Biochemist: The target is a cupin type-2 domain-containing protein: MCAGLAACPPRTGYLACHRHTQAEIYYITAGSGVVVIDGTEHVVSKGAVVFIPGDAEHGVRNEGEESLEWFYVFPTAGFGDVVYRFSRETKL

The starting nanobody, numbered sequentially along its chain, is: QVQLQESGGGLVQAGGSLRLSCAASGGTDNIVLMAWFRQAPGKAREFAAGIDRLGDTIDYEDSVKGRFTISRDNAKNTMYLQMNSLKPEDTAVYYCAASGFVDRDYPWGARNFEYWGKGTQVTVSS

The predicted pose of the binder on its target:
Amino acid sequence: MCAGLAACPPRTGYLACHRHTQAEIYYITAGSGVVVIDGTEHVVSKGAVVFIPGDAEHGVRNEGEESLEWFYVFPTAGFGDVVYRFSRETKL
Amino acid sequence: QVQLQESGGGLVQAGGSLRLSCAASGGTDNIVLMAWFRQAPGKAREFAAGIDRLGDTIDYEDSVKGRFTISRDNAKNTMYLQMNSLKPEDTAVYYCAASGFVDRDYPWGARNFEYWGKGTQVTVSS
């Protein structure tokens, strides 16, 4: 398992839609915003747990006034094999 | 859609200086981090220097610390890399990159950056 913390700053911060072969979990630690999974928008806030299946296209956006922050987890020992494949058609 | 355009590359003698520029346009309010990466012939693209929107976070690869200075002018949406005391091993294509989010543990991983310029060649002769 490997993990990290990520943030989308207020109003304009976003993680562009992408995919990777590994499944992923987000745990929202602060703020609120939107996680998109395979084109479906999911409103999230602090305490939300998000499961992202392997190869699911996903992204994050924050149009709010507070930082949107999350803890993320991959099932791999490290990040060396995690390759983000960004999509031009599903940008947040 | 964010577009990034590098300029300022060229040929310089060892010990010389160059200043690279990266002009950002389109959707620039979405940019949180900007960085310079470089790719020497036959090598992987590697982080060189990075800066956040406000200039509060600045980081350098160890091999360039003390020689390179990153900065940005937010009024012009332009990032700069001042490269001093250049060495032949600094020869590479230098790429500007931008990201709309922050990985607080691994902020400068190339995987985090969606937007890339086409690169500018820097060649340092002995």
């Amino acid at each position: 398992m490997c993990a990290g913390l990520a943030a989308c700053p207020p109003r304009t911060g976003y993680l562009a839609c992408h995919r990777h072969t590994q499944a992923e979990i987000y745990y929202i630690t602060a703020g609120s915003g939107v996680v998109v999974i395979d084109g479906t928008e999911h409103v999230v806030s602090k305490g939300a747990v998000v499961f992202i299946p392997g190869d699911a296209e996903h992204g994050v956006r924050n149009e709010g006034e507070e930082s949107l922050e999350w803890f993320y987890v991959f099932p791999t020992a490290g990040f060396g094999d995690v390759v983000y494949r960004f999509s031009r058609e599903t940008k947040l | 859609q964010v577009q990034l355009q590098e300029s300022g590359g060229g040929l310089v003698q060892a010990g010389g200086s160059l200043r690279l520029s990266c002009a950002a346009s389109g959707g620039t309010d979405n940019i949180v981090l900007m960085a310079w990466f470089r790719q020497a012939p036959g090598k992987a693209r590697e982080f060189a220097a990075g800066i956040d929107r406000l200039g509060d976070t600045i980081d350098y690869e160890d091999s360039v610390k003390g020689r390179f200075t990153i900065s940005r002018d937010n009024a012009k949406n332009t990032m700069y890399l001042q490269m001093n005391s250049l060495k032949p091993e600094d020869t590479a294509v230098y790429y500007c990159a931008a990201s709309g989010f922050v990985d607080r543990d691994y902020p400068w991983g190339a995987r985090n950056f969606e937007y890339w310029g086409k690169g500018t060649q820097v060649t340092v002769s002995s």

Structural biologist: All structures and outcomes here are computed predictions, and none has been tested experimentally.

Biochemist: In the binder's CDR3, Tyr106 rests against target Phe79, and Phe113 grazes target Phe86. How does Tyr106Leu + Phe113Ile fare against the starting design?

Structural biologist: It is predicted to fare worse, so the start remains the parent, the design that receives the next edit. No reliable binding arrangement emerges, and neither edit can be blamed alone.

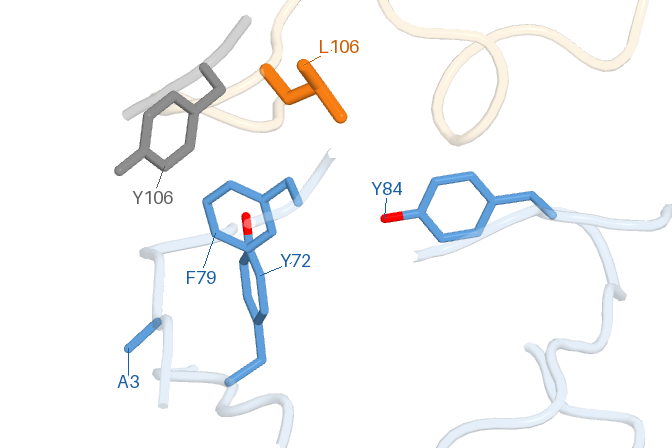
Tyr106Leu near target Tyr72 and Phe79, with the old side chain gray, the new one orange and target residues blue. Dashes in these pictures mark polar contacts in a single prediction; the discussion ignores those that don't recur across predictions.

Biochemist: Val32 in CDR1 touches target Pro9. Would you expect Val32Ala to destabilise the complex?

Structural biologist: No, the complex is predicted to be stabilised, and this becomes the parent. Alanine still touches Pro9. A smaller side chain may fit more comfortably beside that rigid ring, though the contacts don't explain the gain.

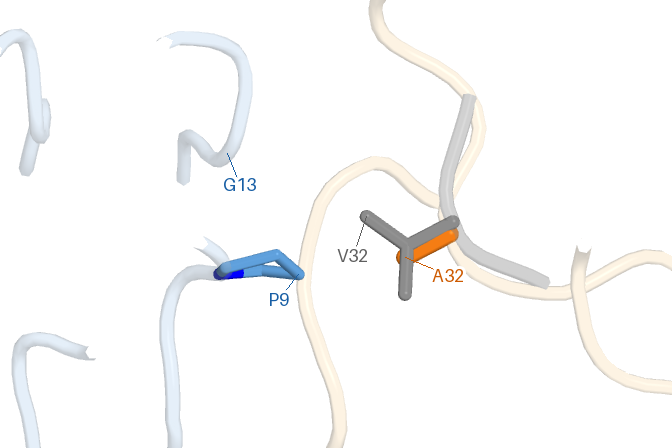
Val32Ala beside target Pro9 and Gly13.

Biochemist: Ala32 meets target Pro9, and Arg111 in CDR3 leans on target Phe79. Does Ala32Gly + Arg111His make the binder less effective?

Structural biologist: Yes, far less effective in the prediction, with no dependable placement on the target. Glycine removes a methyl group and histidine shortens the reach, so either could be responsible.

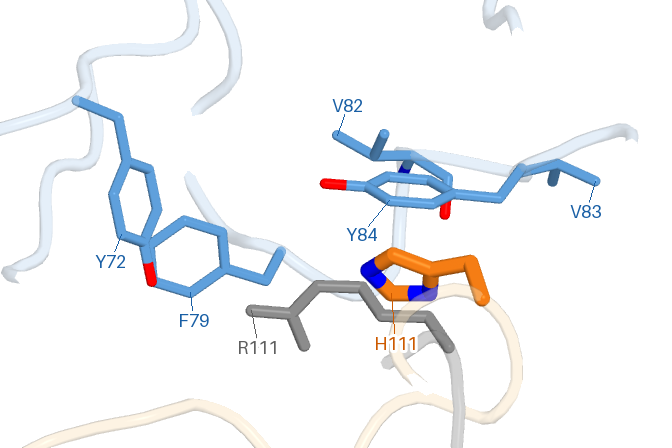
Arg111His near target Phe79, Val82 and Tyr84.

Biochemist: Glu114 in CDR3 hydrogen-bonds to target Tyr14 and lies against target Ala16 and Phe86. How does Glu114Leu change binding?

Structural biologist: It sharply erodes predicted binding. The binder's position becomes uncertain; leucine's side chain cannot hydrogen-bond, and its branched shape may fit poorly.

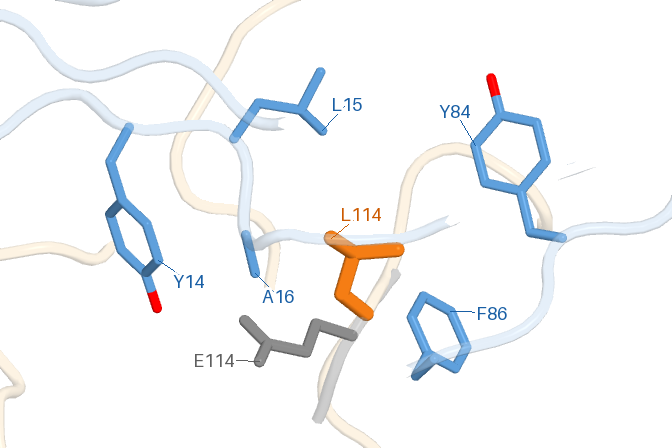
Glu114Leu among target Tyr14, Ala16 and Phe86.

Biochemist: Arg104 in CDR3 contacts target Leu5, shares a backbone hydrogen bond with it, and forms a salt bridge with target Glu69. Any benefit from Arg104Tyr?

Structural biologist: Yes, a predicted benefit, and the edit is carried forward. Tyrosine loses the salt bridge but keeps the backbone bond and covers target Leu5, Ala6 and Ala7, a nonpolar stretch that probably suits a ring. Binder Arg111 also trades its packing against target Phe79 for a hydrogen bond to that residue's backbone.

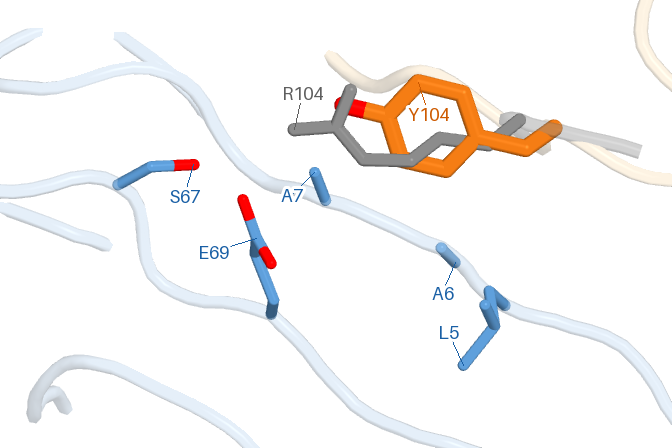
Arg104Tyr with target Leu5, Ala6, Ala7 and Glu69.

Biochemist: In CDR3, Asn112 brushes target Tyr84 and Phe86, and Phe113 brushes the latter. Suppose Asn112Asp + Phe113Met were introduced. What would happen?

Structural biologist: Binding would be expected to weaken greatly. Asp112 grazes only Tyr84, and Met113 has no lasting target contact. Such small losses hardly explain the drop; the added charge or altered loop support might.

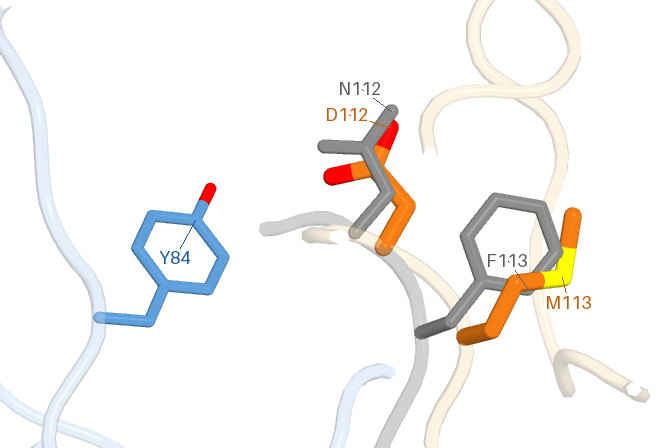
Asn112Asp + Phe113Met near target Tyr84.

Biochemist: Phe101 in CDR3 sits against target Ala6 and Leu15, with a backbone bond to target Tyr14. How does Phe101Leu compare with the parent?

Structural biologist: It is predicted to fare far worse. Leucine keeps only the Leu15 contact, and the binder shifts, losing backbone bonds to target Thr12 and Tyr14. The ring's bulk probably helps seat the loop.

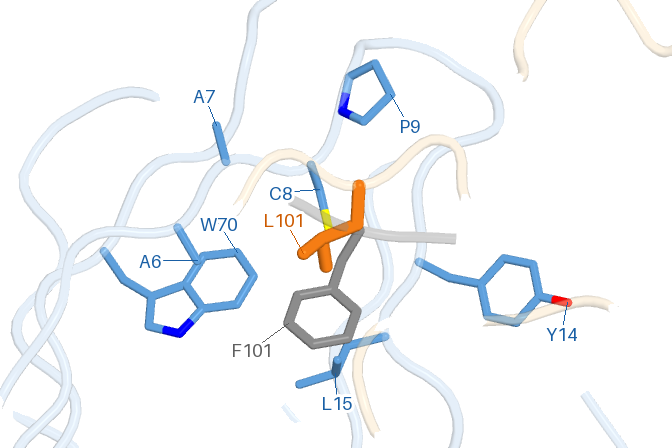
Phe101Leu among target Ala6, Tyr14 and Leu15.

Biochemist: Would Phe101Trp, replacing that same ring, destabilise the complex?

Structural biologist: No, the modelled complex is stabilised, giving a new parent. Tryptophan keeps phenylalanine's contacts and also reaches target Trp70 and Tyr84. Together with the leucine result, this suggests a roomy hydrophobic site that rewards filling.

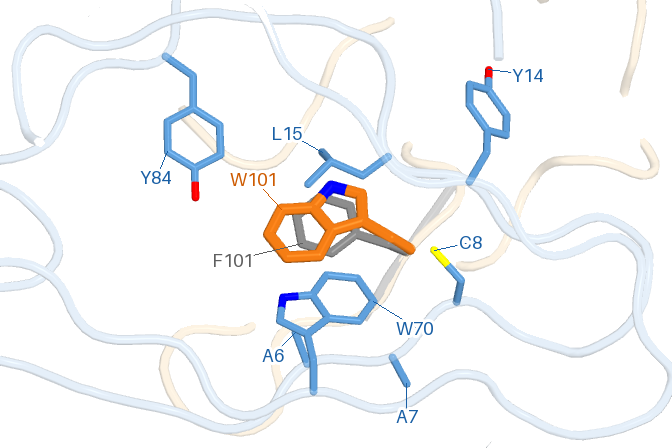
Phe101Trp among target Ala6, Leu15, Trp70 and Tyr84.

Biochemist: Binder Tyr106 still rests against target Phe79. Does Tyr106Gln render the binder less effective?

Structural biologist: Yes, far less, as computed. Glutamine only skims Phe79, binder Arg111 loses its bond there, and binder Trp101 loses contact with target Trp70. The tyrosine may brace neighbouring parts of CDR3.

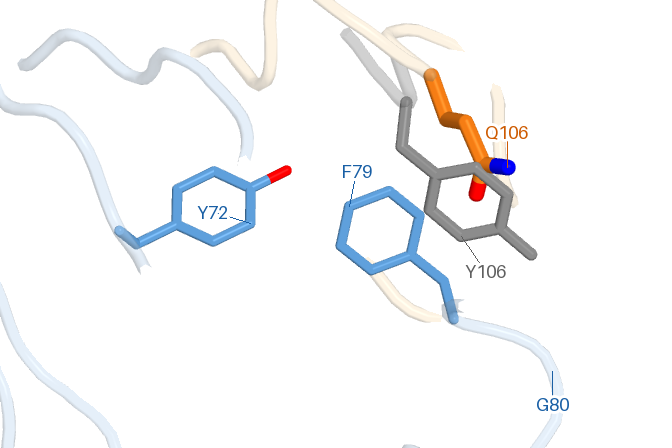
Tyr106Gln near target Phe79 and Gly80.

Biochemist: Gly100 in CDR3 pairs its backbone with that of target Tyr14. How does Gly100Pro change binding?

Structural biologist: It severely erodes modelled binding. Proline keeps the bond and adds contact with Tyr14, but binder Trp101 loses its own backbone bond there and its contact with target Trp70. Proline's rigidity probably distorts the loop.

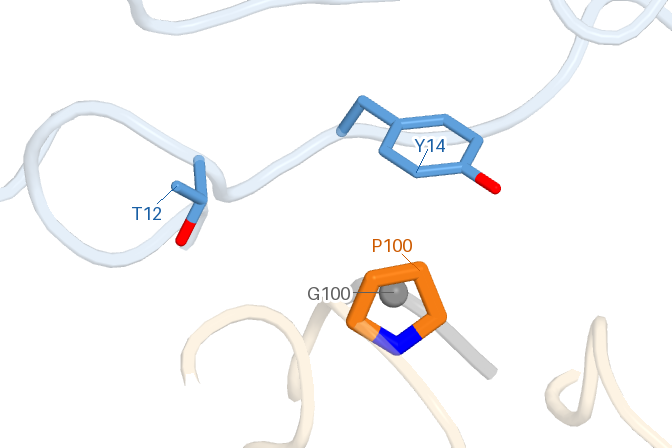
Gly100Pro beside target Thr12 and Tyr14.

Biochemist: Any benefit from Tyr106Phe, which removes just the hydroxyl from the ring beside target Phe79?

Structural biologist: None; it is a large predicted liability. The ring still meets Phe79, while binder Trp101 loses target Trp70. The hydroxyl appears to matter, though the contacts don't show why.

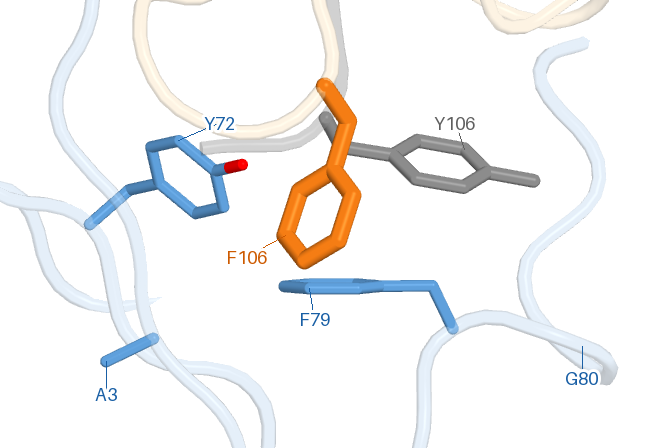
Tyr106Phe near target Ala3, Phe79 and Gly80.

Biochemist: Asn30 in CDR1 touches target Tyr14, while Asp103 in CDR3 touches and hydrogen-bonds to target Tyr72. What would happen with Asn30Tyr + Asp103Trp?

Structural biologist: Predicted binding would weaken greatly, leaving no trustworthy arrangement to inspect. Either bulky ring might crowd the interface, and the aspartate's bonding group is gone.

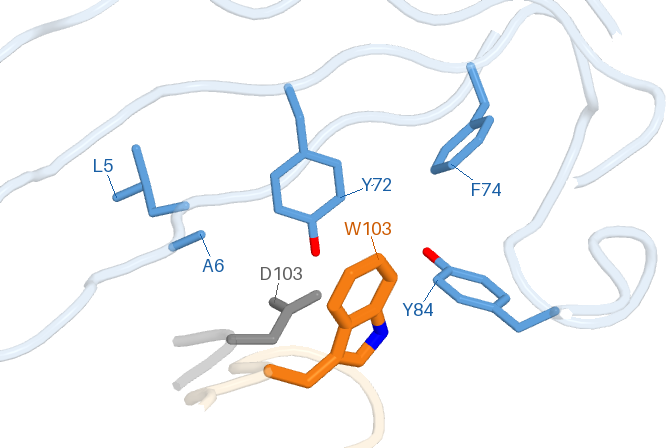
Asp103Trp near target Leu5, Tyr72 and Phe74.

Biochemist: Back at the tyrosine against target Phe79, how does Tyr106Asn fare?

Structural biologist: Far worse than the parent, by prediction. Asparagine makes no persistent target contact, and binder Arg111 loses its bond to Phe79. The side chain is probably too short to stand in for tyrosine.

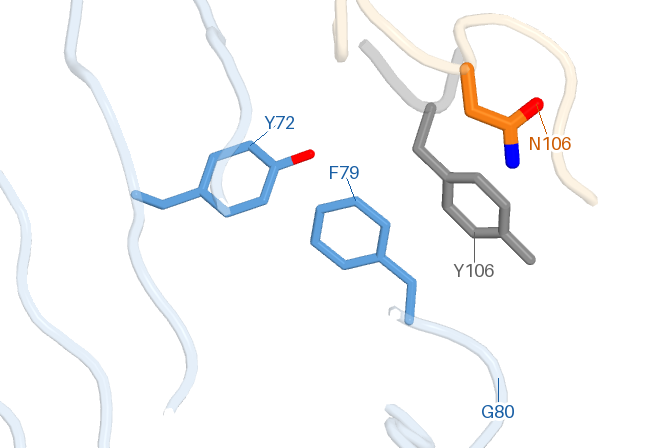
Tyr106Asn near target Tyr72, Phe79 and Gly80.

Biochemist: Would Asp103Gly, removing the side chain bonded to target Tyr72, destabilise the complex?

Structural biologist: Yes, strong destabilisation is predicted, and the binder has no convincing placement. This single edit suggests that aspartate matters, through its hydrogen bond or because glycine loosens the loop.

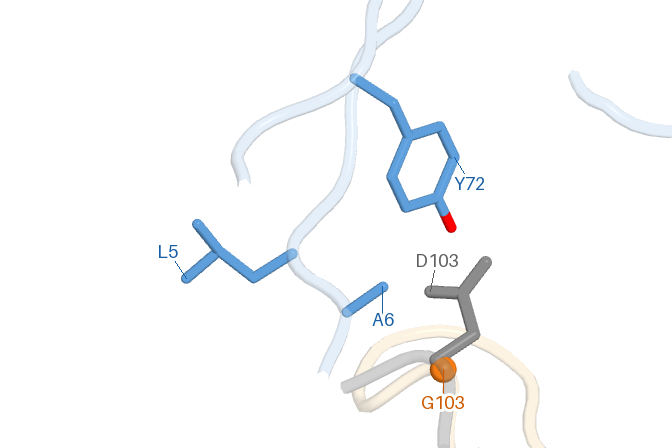
Asp103Gly near target Leu5, Ala6 and Tyr72.

Biochemist: Tyr115 in CDR3 lies against target Tyr14 and hydrogen-bonds to it, while Tyr106 meets target Phe79. Does Tyr106Ser + Tyr115Phe make the binder less effective?

Structural biologist: Yes, it is expected to be far less effective. Ser106 has no stable target contact, and Phe115 touches Tyr14 without the bond. The other results at 106 make serine the likelier cause, but the edits aren't separated.

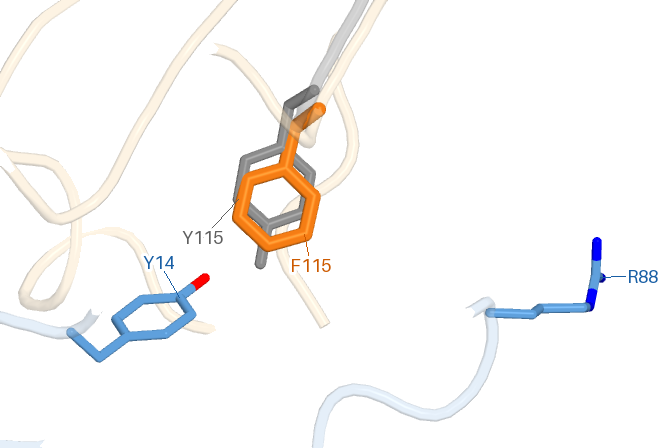
Tyr115Phe beside target Tyr14 and Arg88.

Biochemist: In this parent, Glu114 lies against target Ala16 and Phe86, and Tyr106 against target Phe79. How does Tyr106Leu + Glu114Gln change binding?

Structural biologist: It heavily erodes computed binding. Gln114 keeps both contacts, but Leu106 disengages and binder Trp101 loses target Trp70. Losing tyrosine may be enough, so glutamine's effect remains unknown.

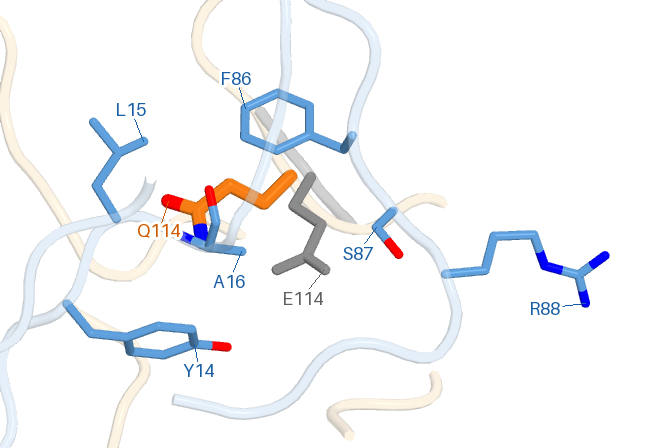
Glu114Gln among target Tyr14, Ala16 and Phe86.

Biochemist: Any benefit from Glu114Met alone, at that same spot against target Ala16 and Phe86?

Structural biologist: None; it is a major liability in the prediction. Methionine keeps both contacts and adds target Tyr14, so lost packing isn't the explanation. As with leucine, the missing carboxylate may be what counts.

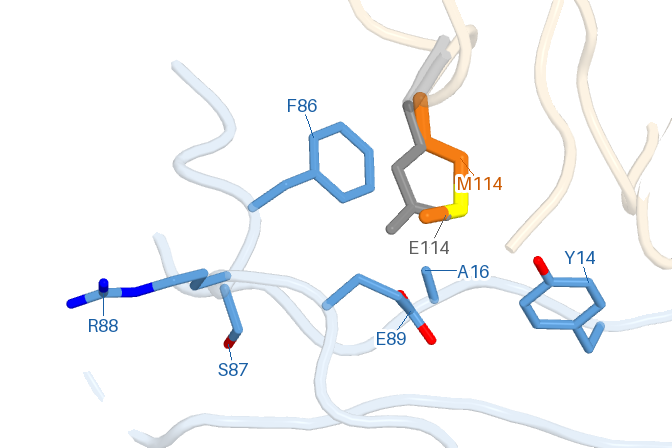
Glu114Met near target Tyr14, Ala16, Phe86 and Arg88.

Biochemist: Val102 in CDR3 shares a backbone bond with target Ala7, and Tyr115 touches and hydrogen-bonds to target Tyr14. Suppose Val102Ile + Tyr115Leu were introduced?

Structural biologist: Binding would be expected to improve, and both edits are kept. Ile102 retains the backbone bond, Leu115 only grazes Tyr14, and binder Glu114 now settles against that target ring. Leucine may make room for the glutamate, but neither edit can be credited alone.

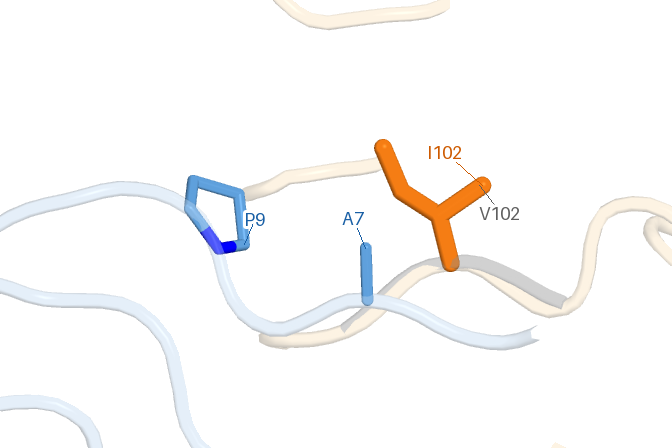
Val102Ile beside target Ala7 and Pro9.

Biochemist: Which design is best overall?

Structural biologist: Val32Ala + Phe101Trp + Val102Ile + Arg104Tyr + Tyr115Leu, predicted to be far better than the start, with a confidently modelled interface: QVQLQESGGGLVQAGGSLRLSCAASGGTDNIALMAWFRQAPGKAREFAAGIDRLGDTIDYEDSVKGRFTISRDNAKNTMYLQMNSLKPEDTAVYYCAASGWIDYDYPWGARNFELWGKGTQVTVSS

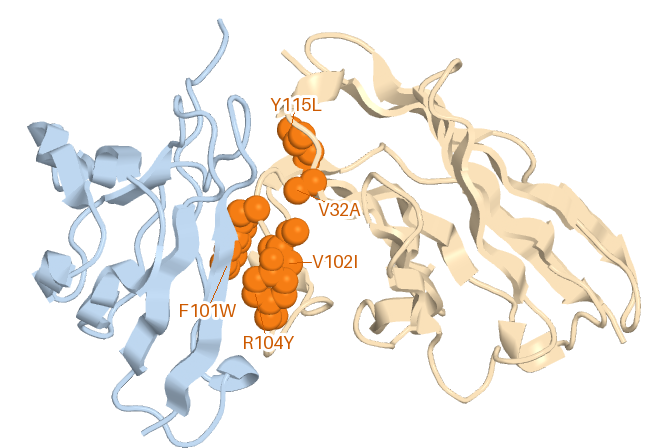
The final complex, with the target pale blue, the binder pale orange and side chains that differ from the start as orange spheres.

Biochemist: What does this target want from a binder?

Structural biologist: The predictions favor a CDR3 whose residues 100, 101, 102 and 104 make backbone bonds to target Tyr14, Ala7 and Leu5. Along that stretch they prefer glycine at 100, a large aromatic at 101, aspartate at 103 facing target Tyr72, and tyrosine at 104 over the nonpolar strand. Farther along, they favor binder Tyr106, hydroxyl included, and Arg111 at target Phe79, with binder Glu114 beside target Tyr14, Ala16 and Phe86. In CDR1, a small alanine at 32 suits target Pro9. Binder Ile102 and Leu115 are supported only as a pair.

They disfavor proline at 100, a smaller side chain at 101, glycine at 103, replacing Tyr106, and nonpolar substitutes for Glu114, even when the new residue keeps or adds contacts.